User: Which surface of the target does this antibody Fv cover? The target is the Ig-like V-type domain of human cell adhesion molecule 3.

Target: NLSQDDSQPWTSDETVVAGGTVVLKCQVKDHEDSSLQWSNPAQQTLYFGEKRALRDNRIQLVTSTPHELSISISNVALADEGEYTCSIFTMPVRTAKSLVTV

Starting Fv: VH: QITLKESGPTLVKPTQTLTLTCTVSGFSVASNYVNWIRQPPGKALEWLGVILKFDVKFYNAAFMSRLTITKDNSKNQVVLTMNNMDPVDTATYYCARPLSEKHFLYFDYWGQGTLVTVSS VL: DIQMTQSPSSLSASVGDRVTITCKASQDVKKELAWYQQKPGKAPKLLIYDASTRHTGVPDRFSGSGYGTDFTFTISSLQPEDIATYFCQQEILIEPTFGQGTKLEIK

Backbone model:
């Protein structure tokens, strides 16, 4: 993104060893009074803001502010590998992707 | 000043589709959240789903295969559609507005409710 | 799912009595818990949210406490108009769940 879009979220790819813990951190400068979401490679919502959507005890909230949604996944397995999506529900919706490699 | 009112059929036959409309006054459905909750006679409340801003939706997993929530901004209405009704779906159906965007699952304003009976 | 279990399922008390109802969550819900009052044939009314915060217009005799899995709702001095069913609800998950309710009757 060459233009300055303060509402575009950002994250980074992650590498984690099997059995370890990965932290997915998503940040936005201008949230436009909108909520952040993390979803897994199957497009299931993991967290919408501070609200847990998927019942998986390994997934925990790390930080939830208007500018950041960070979650952790403990005891990571090969099945957890893939592309996770951070979304901000602005008009239009903006996304950033984190490729998790196990 | 804030009101919600459920309308639609009160009797539905098994396998038919239920369509209920929540008509809202005092706030805009385009920029606010509306929940649907039901209560079978003599039983606990069951949350069905919520429609948020920008058509973001969450459904109760037990119902998501046959449940759709949509809205009509021009009429300030939210519509619940539930396919393949069964007698166990007999309940009073409510639409509700949350306390705030942060607390969107605490239900501050409720409609009066509409009893839907499913029987042959 | 987080199951919400209330105790007792029903109770009978006299005007002026202190009434206590408990709600137990099957998992940690922190403070994300509400209490509702529902009178027969009526929609629920929000009384307490975030475990202990009274909603606007709710009389002082209604209070709530707790954190985690164990929560208490108290009516300090029961009034005749408090006959109703009371129930708790968690908000920590995006799929909220409700207690089965406690039916309160006046002797």
């Amino acid at each position: 993104n060459l233009s300055q879009d303060d509402s575009q979220p950002w994250t980074s790819d992650e590498t984690v060893v099997a059995g370890g813990t990965v932290v997915l951190k998503c940040q936005v400068k201008d949230h436009e009074d909108s909520s952040l979401q993390w979803s897994n490679p199957a497009q299931q919502t993991l967290y919408f803001g501070e609200k847990r959507a998927l019942r998986d005890n390994r997934i925990q909230l790390v930080t939830s502010t208007p500018h950041e949604l960070s979650i952790s996944i403990s005891n990571v397995a090969l099945a957890d590998e893939g592309e996770y999506t951070c979304s901000i529900f602005t008009m239009p919706v903006r996304t950033a992707k984190s490729l998790v490699t196990v | 000043q804030i009101t919600l009112k459920e309308s639609g059929p009160t009797l539905v036959k098994p396998t038919q589709t239920l369509t209920l409309t929540c008509t809202v006054s005092g706030f805009s459905v385009a920029s606010n959240y509306v929940n649907w909750i039901r209560q079978p006679p003599g039983k606990a409340l069951e949350w069905l789903g919520v429609i948020l801003k920008f058509d973001v939706k969450f459904y109760n997993a037990a119902f998501m295969s046959r449940l759709t929530i949509t809205k009509d901004n021009s009429k300030n209405q939210v519509v619940l559609t539930m396919n393949n009704m069964d007698p166990v779906d007999t309940a009073t159906y409510y639409c509700a507005r949350p306390l705030s965007e942060k607390h969107f699952l605490y239900f501050d304003y409720w409609g009066q409710g509409t009893l839907v009976t499913v029987s042959s | 799912d987080i199951q919400m279990t209330q105790s007792p399922s029903s109770l009978s008390a006299s005007v002026g009595d202190r009434v206590t109802i408990t709600c137990k969550a099957s998992q940690d819900v922190k403070k994300e818990l509400a209490w509702y009052q529902q009178k027969p044939g009526k929609a629920p009314k929000l009384l307490i949210y975030d475990a202990s915060t009274r909603h606007t217009g709710v009389p002082d005799r209604f209070s709530g406490s707790g954190y985690g899995t164990d929560f208490t709702f108290t009516i300090s001095s029961l009034q005749p108009e408090d006959i109703a069913t009371y129930f708790c609800q968690q908000e920590i998950l995006i799929e909220p769940t409700f207690g089965q309710g406690t039916k309160l009757e006046i002797k």

Advisor: It covers a hydrophobic patch around target Phe48, Phe89 and Met91, and a charged loop carrying Glu50, Lys51 and Arg52. Heavy CDR2 lies on the patch, while the light chain meets the loop. All structures and binding effects here come from computation, not measurement. Numbering is sequential along each chain. Binder residues are marked heavy or light, and unmarked residues are the target's.

User: What do heavy L105N, light I92D and light P96A do?

Advisor: Of the original residues, only light Ile92 reaches the target, grazing Glu50, Lys51 and Arg52. The variant is predicted to bind about as tightly as the start, which remains the running best. Light Asp92 makes a salt bridge and a backbone hydrogen bond with Arg52, but light Glu32 loses its bridge to Lys51, perhaps cancelling the gain.

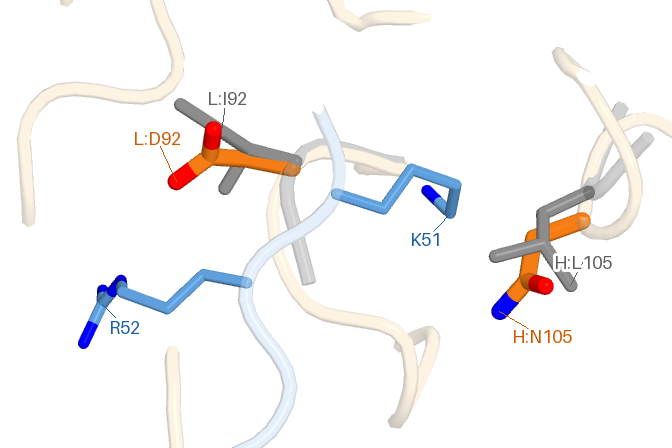
Light I92D and heavy L105N appear by Lys51 and Arg52, with old side chains gray, new ones orange and target residues blue. The close-ups each come from a single predicted structure, whose polar contacts are dashed; a bond that most other predictions lack is treated as absent in the text.

User: What about heavy F54K, heavy V56W and light E91Y?

Advisor: Heavy Phe54 rests on Phe89, Thr90 and Met91, heavy Val56 touches Phe89, and light Glu91 pairs with Lys51. This variant is predicted to bind more weakly. The pose shifts, with heavy Lys54 against Val93 and heavy Trp56 against Gln43 and Phe89. Light Tyr91 keeps only a backbone hydrogen bond to Lys51. Lost aromatic packing and charge pairing may both contribute.

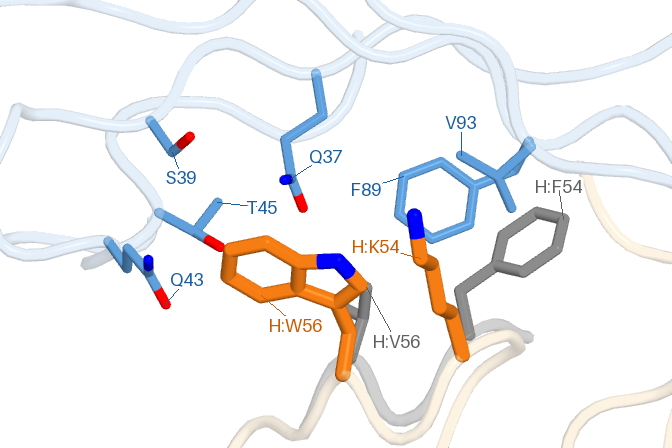
Heavy F54K and V56W are shown near Gln43, Phe89 and Val93, with the old binder overlaid on the new pose.

User: And heavy S31D, heavy L105N and light I94V?

Advisor: Neither heavy residue has a steady contact; light Ile94 touches Lys51 and Ala53 and bonds to Arg52 backbone to backbone. Predicted binding is essentially unchanged. Light Val94 preserves those contacts, as suits a similar branched side chain, while heavy Asn105 merely brushes Lys51.

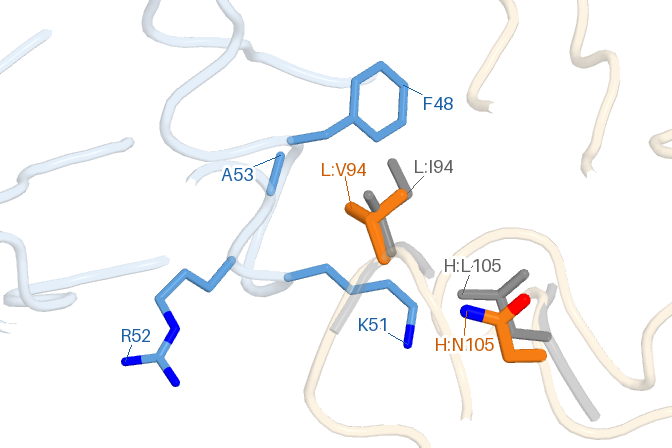
Light I94V and heavy L105N are drawn with Phe48, Lys51, Arg52 and Ala53.

User: How do heavy F58T, light Q27Y and light I92E fare?

Advisor: Heavy Phe58 lies against Thr45 and Phe48, light Gln27 hydrogen-bonds to Arg52, and light Ile92 skims the charged loop. The combination is predicted to bind more weakly. Its placement is too uncertain to describe new contacts, so lost aromatic cover on Phe48 is only a possible cause.

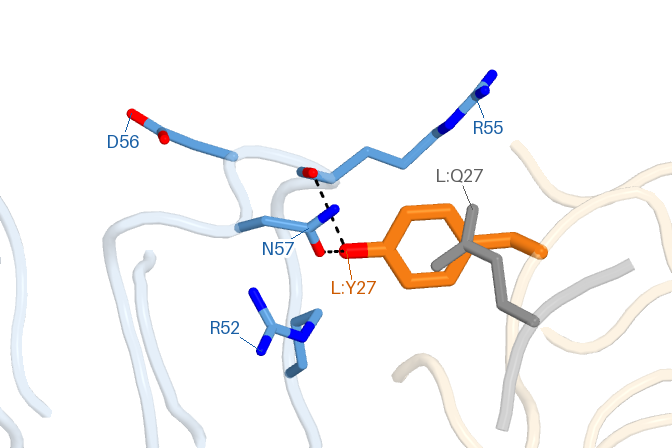
Light Q27Y appears with Arg52, Arg55, Asp56 and Asn57.

User: What happens with heavy H103N, light K30D and light I92T?

Advisor: Heavy His103 and light Lys30 lack steady contacts, and light Ile92 only skims the loop. The variant is predicted to bind more weakly. Of the new residues, only light Thr92 reaches the target, grazing Lys51. Light Leu93 and light Ile94 lose contacts with Arg52, suggesting an indirect cost.

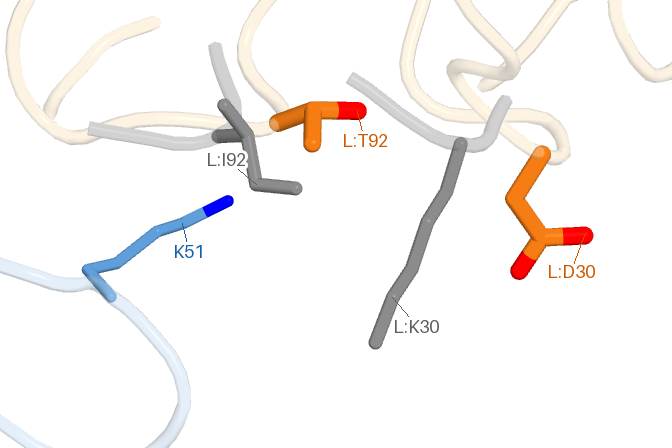
Light I92T and K30D are shown with Lys51.

User: What about heavy V56Y and heavy E101K?

Advisor: Heavy Val56 touches Phe89, and heavy Glu101 just reaches Asp33. The pair is predicted to bind more tightly and becomes the running best. Heavy Tyr56 stays on Phe89 and adds a hydrogen bond to the Thr90 backbone, while heavy Lys101 forms a salt bridge with Asp33. Heavy Lys53 also bonds to the Asp33 backbone. Either the hydroxyl-bearing ring or the complementary charge could be responsible.

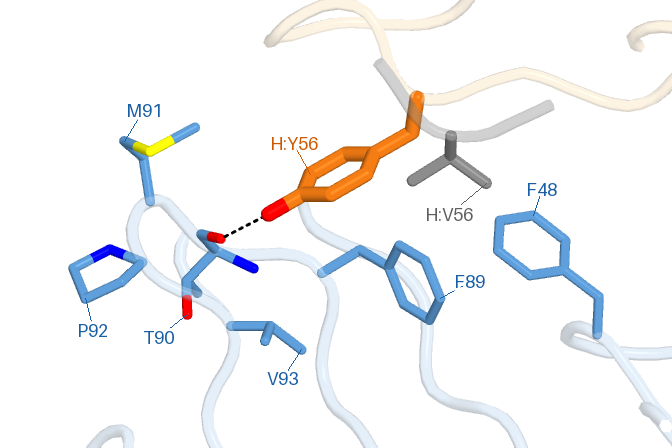
Heavy V56Y appears among Phe48, Phe89, Thr90 and Met91.

User: On that background, what do light K30E, I92D and E95S do?

Advisor: Here light Lys30 grazes Gln60, light Ile92 bonds to the Arg52 backbone, and light Glu95 pairs with Arg55. Predicted binding stays about level, so the running best stands. Light Asp92 takes over the Arg55 bridge that light Ser95 gives up, and light Glu30 only brushes Arg52. It looks like an even trade.

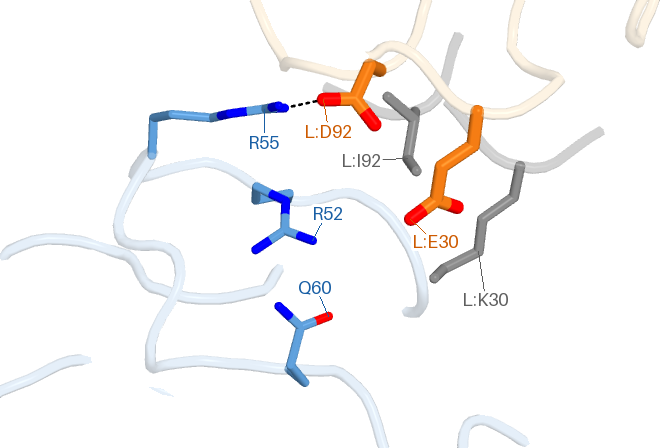
Light I92D and K30E are drawn with Arg52, Arg55 and Gln60.

User: And light K30E and I92D with light P96A?

Advisor: The first two positions again start at Gln60 and Arg52, while light Pro96 has no steady contact. This variant is predicted to bind more tightly, and all three substitutions join the running best. Light Glu30 and light Asp92 both form salt bridges with Arg52, whose broad guanidinium group can engage two acids. Light Ala96 makes no steady contact, though removing proline may let the loop adjust.

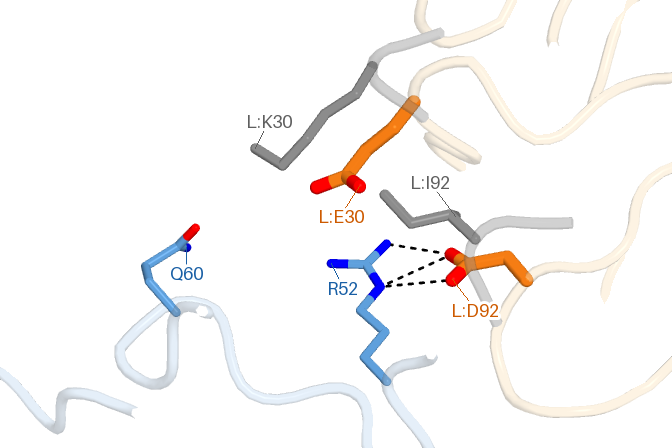
Light I92D and K30E appear with Arg52 and Gln60.

User: What follows from heavy Y56V, heavy H103N and light D92T?

Advisor: Heavy Tyr56 engages Phe89 and Thr90, heavy His103 grazes Glu50 and Lys51, and light Asp92 pairs with Arg52. The result is predicted to bind more weakly. Heavy Asn103 hydrogen-bonds to Lys51 and heavy Val56 touches Phe48 and Phe89. However, the Thr90 bond and both Arg52 bridges disappear, probably outweighing those gains.

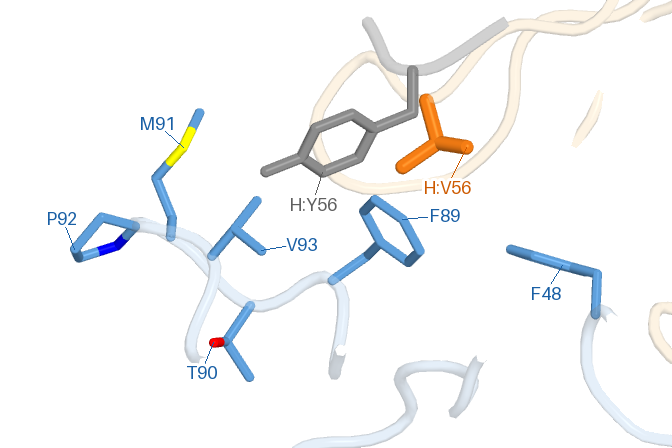
Heavy Y56V is shown by Phe48, Phe89 and Thr90.

User: How about heavy Y56I with light D92S?

Advisor: These replace the same tyrosine on Phe89 and Thr90 and the same aspartate on Arg52. The variant is predicted to bind much more weakly. Heavy Ile56 touches Phe89 without bonding to Thr90, and light Ser92 just grazes Arg55. Light Asp28, light Glu30 and light Leu93 also lose bonds to Arg52, suggesting that these contacts support one another.

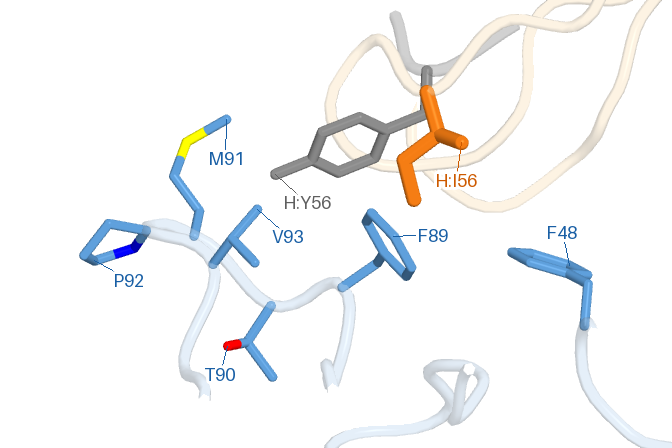
Heavy Y56I is drawn near Phe48, Phe89 and Thr90.

User: And heavy Y56V, light E30K and light D92V?

Advisor: Heavy Tyr56 holds Phe89 and Thr90, and both light acids pair with Arg52. This set is predicted to bind far more weakly. In a shifted pose, heavy Val56 touches Phe89, light Val92 bonds to the Arg52 backbone, and light Lys30 finds no steady partner. Losing both salt bridges and the Thr90 bond is the likely cost.

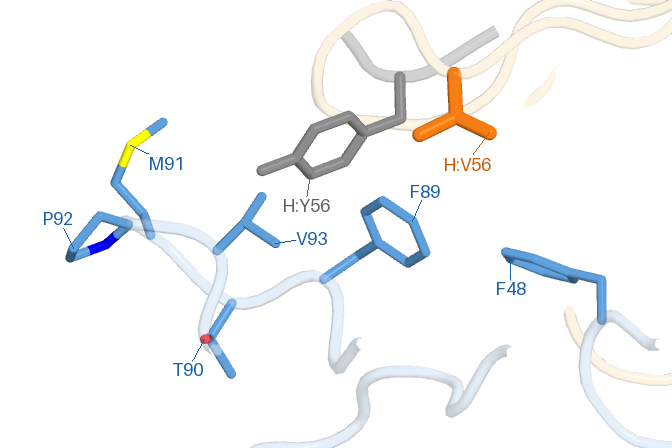
Heavy Y56V appears with Phe89, Thr90 and Met91.

User: What do heavy H103N and light V29I do?

Advisor: Heavy His103 brushes Glu50 and Lys51, and light Val29 has no steady contact. The pair is predicted to bind much more weakly. Contacts at those two positions hardly change and do not explain it. Nearby, light Asp28 and light Glu30 lose bonds to Arg52, so light CDR1 may be disturbed.

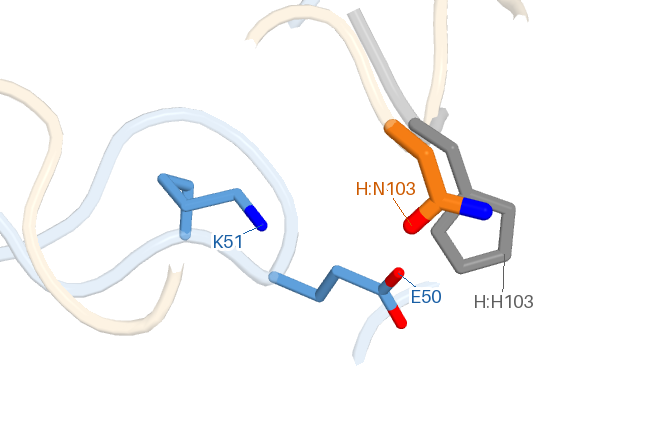
Heavy H103N is shown beside Glu50 and Lys51.

User: What about heavy K102N and H103R?

Advisor: Heavy Lys102 lies against Glu50 in a salt bridge, while heavy His103 grazes Glu50 and Lys51. The variant is predicted to bind about as tightly, leaving the running best in place. Heavy Asn102 keeps the packing and heavy Arg103 supplies the bridge, so the positive charge seems to serve from either position.

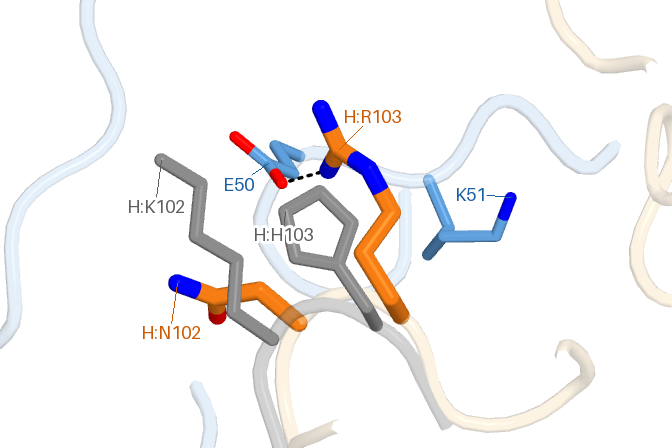
Heavy K102N and H103R appear with Glu50 and Lys51.

User: How do heavy K53Y, Y56F and H103E fare?

Advisor: Heavy Lys53 bonds to the backbones of target Glu32 and Asp33, heavy Tyr56 engages Phe89 and Thr90, and heavy His103 skims Glu50 and Lys51. The variant is predicted to bind more weakly. Heavy Tyr53 switches to Phe89, and heavy Phe56 touches Phe48 and Phe89 but has no hydroxyl for Thr90. Heavy Glu103 pairs with Lys51 yet sits near Glu50. Lost hydrogen bonds and repulsion could both matter.

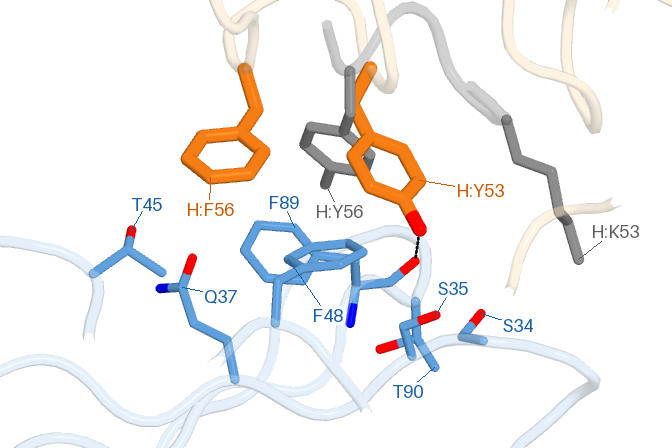
Heavy Y56F and K53Y are drawn with Ser34, Phe48, Phe89 and Thr90.

User: And heavy K53L, heavy K102R and light L93I?

Advisor: The lysines hold the target's Glu32–Asp33 backbone and Glu50, respectively. Light Leu93 bonds to Arg52 and lies along Ala53, Leu54 and Arg55. This combination is predicted to bind more weakly. Heavy Arg102 retains the salt bridge, so likelier causes are heavy Leu53, whose side chain cannot hydrogen-bond, and light Ile93, which loses Leu54.

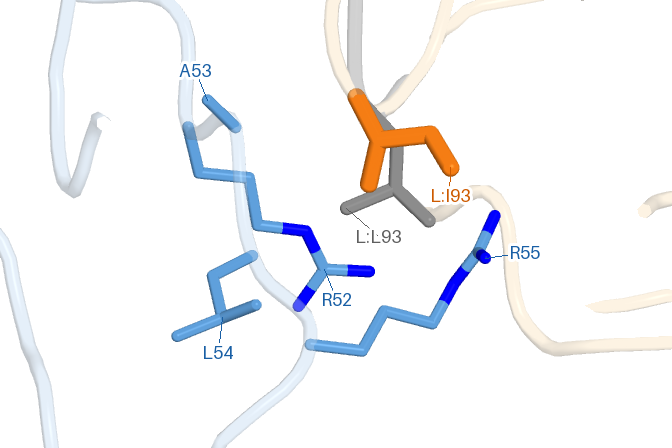
Light L93I appears alongside Arg52, Ala53, Leu54 and Arg55.

User: What happens with heavy H103N, light V29I and light E95S?

Advisor: Heavy His103 grazes Glu50 and Lys51; neither light residue has a steady contact in the running best. The variant is predicted to bind more tightly and becomes the new running best. Heavy Asn103 hydrogen-bonds to Lys51, light Ile29 brushes Arg52, and light Ile94 gains Phe48. Only light E95S separates this from the unfavorable pair of heavy H103N and light V29I, so it matters in this setting. Light Ser95 has no steady contact, which suggests an indirect effect.

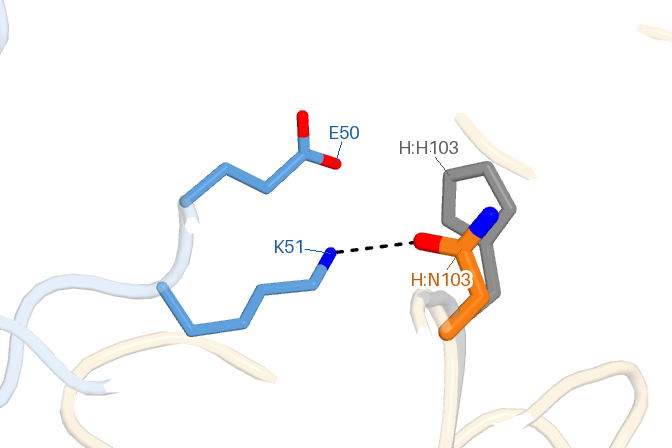
Heavy H103N is drawn with Glu50 and Lys51.

User: From there, what about heavy L52A, heavy Y56V and light D92I?

Advisor: Heavy Leu52 rests on Phe48, heavy Tyr56 engages Phe89, Thr90 and Met91, and light Asp92 pairs with Arg52. The result is predicted to bind much more weakly. Heavy Ala52 loses contact, heavy Val56 touches only Phe48 and Phe89, and light Ile92 grazes Arg55. Both Arg52 bridges vanish, so the hold on patch and loop alike probably suffers.

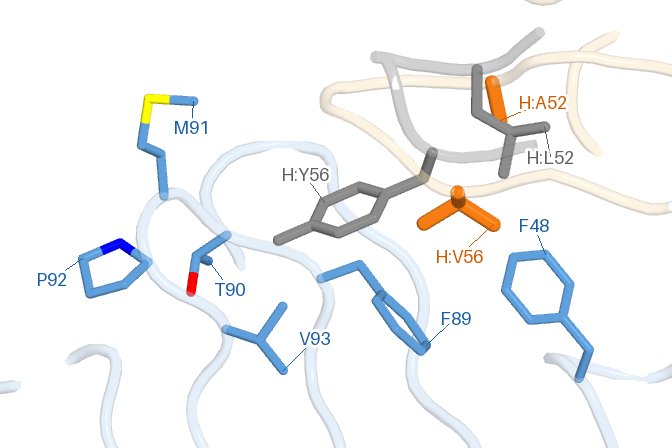
Heavy Y56V and L52A are shown near Phe48, Phe89, Thr90 and Met91.

User: What do heavy F54T, heavy K102H and light E32W do?

Advisor: Heavy Phe54 covers Thr90 and Met91, heavy Lys102 pairs with Glu50, and light Glu32 pairs with Lys51. This variant is predicted to bind far more weakly. Heavy Thr54 touches Phe89, Met91 and Val93. Heavy His102 and light Trp32 both lie against Glu50 and Lys51, the histidine hydrogen-bonding to Glu50. That apparently cannot offset two lost salt bridges and the bonds to target backbone lost by heavy Lys53 and heavy Tyr56.

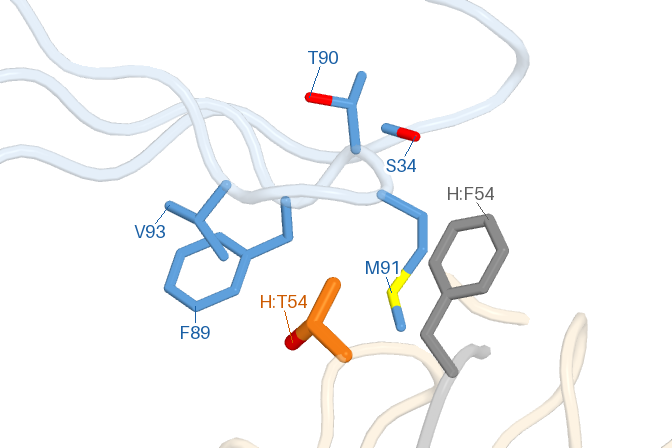
Heavy F54T appears with Phe89, Thr90, Met91 and Val93.

User: And light D28K with light L93F?

Advisor: Light Asp28 makes a backbone hydrogen bond to Arg52 and a salt bridge with Arg55; light Leu93 contacts Arg52, Leu54 and Arg55. The pair is predicted to bind more weakly. Light Phe93 keeps the leucine's contacts, while light Lys28 only grazes the arginines. A positive charge beside them is the likelier problem, though it is not tested alone.

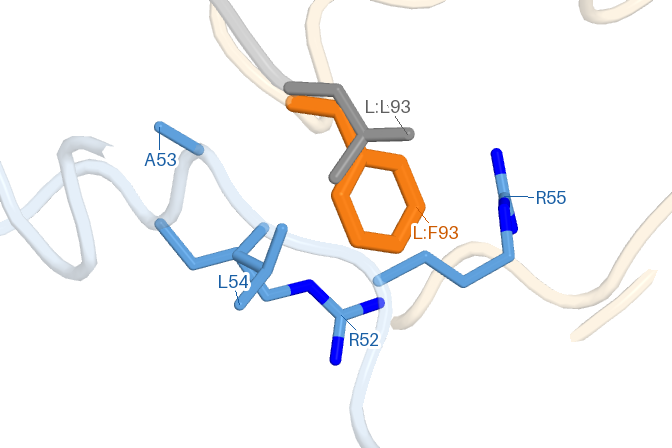
Light L93F is shown by Arg52, Ala53, Leu54 and Arg55.

User: Which design is best overall?

Advisor: It carries heavy V56Y, E101K and H103N with light V29I, K30E, I92D, E95S and P96A. It is predicted to bind much more tightly than the start, with a confidently modelled interface.

Final Fv: VH: QITLKESGPTLVKPTQTLTLTCTVSGFSVASNYVNWIRQPPGKALEWLGVILKFDYKFYNAAFMSRLTITKDNSKNQVVLTMNNMDPVDTATYYCARPLSKKNFLYFDYWGQGTLVTVSS VL: DIQMTQSPSSLSASVGDRVTITCKASQDIEKELAWYQQKPGKAPKLLIYDASTRHTGVPDRFSGSGYGTDFTFTISSLQPEDIATYFCQQEDLISATFGQGTKLEIK

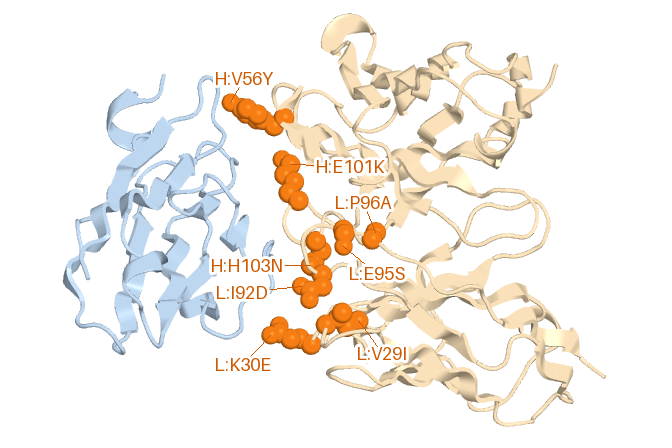
The whole final complex shows the target in pale blue, the binder in pale orange and the side chains that differ from the start as orange spheres.

User: What does this target want from a binder?

Advisor: The predictions favor hydrophobic cover on the patch and matched charges around it. Heavy Leu52, heavy Phe58, heavy Phe104 and light Ile94 surround Phe48, and heavy Phe54 covers Thr90 and Met91. Tyrosine at heavy 56 offers both a ring for Phe89 and a hydroxyl for the Thr90 backbone.

The target's basic residues favor acids: light 30 and 92 for Arg52, light 32 and 91 for Lys51, and light 28 for Arg55. Lysines at heavy 101 and 102 suit Asp33 and Glu50. Heavy Lys53 and light Leu93 secure target backbone, and heavy Asn103 suits Lys51, though it appears in a gain only alongside light Ser95.

The predictions disfavor positive charges near the arginines, smaller side chains on the patch, and trading salt bridges or hydrogen bonds for packing alone. Because the substitutions come in groups, these preferences are best supported as combinations.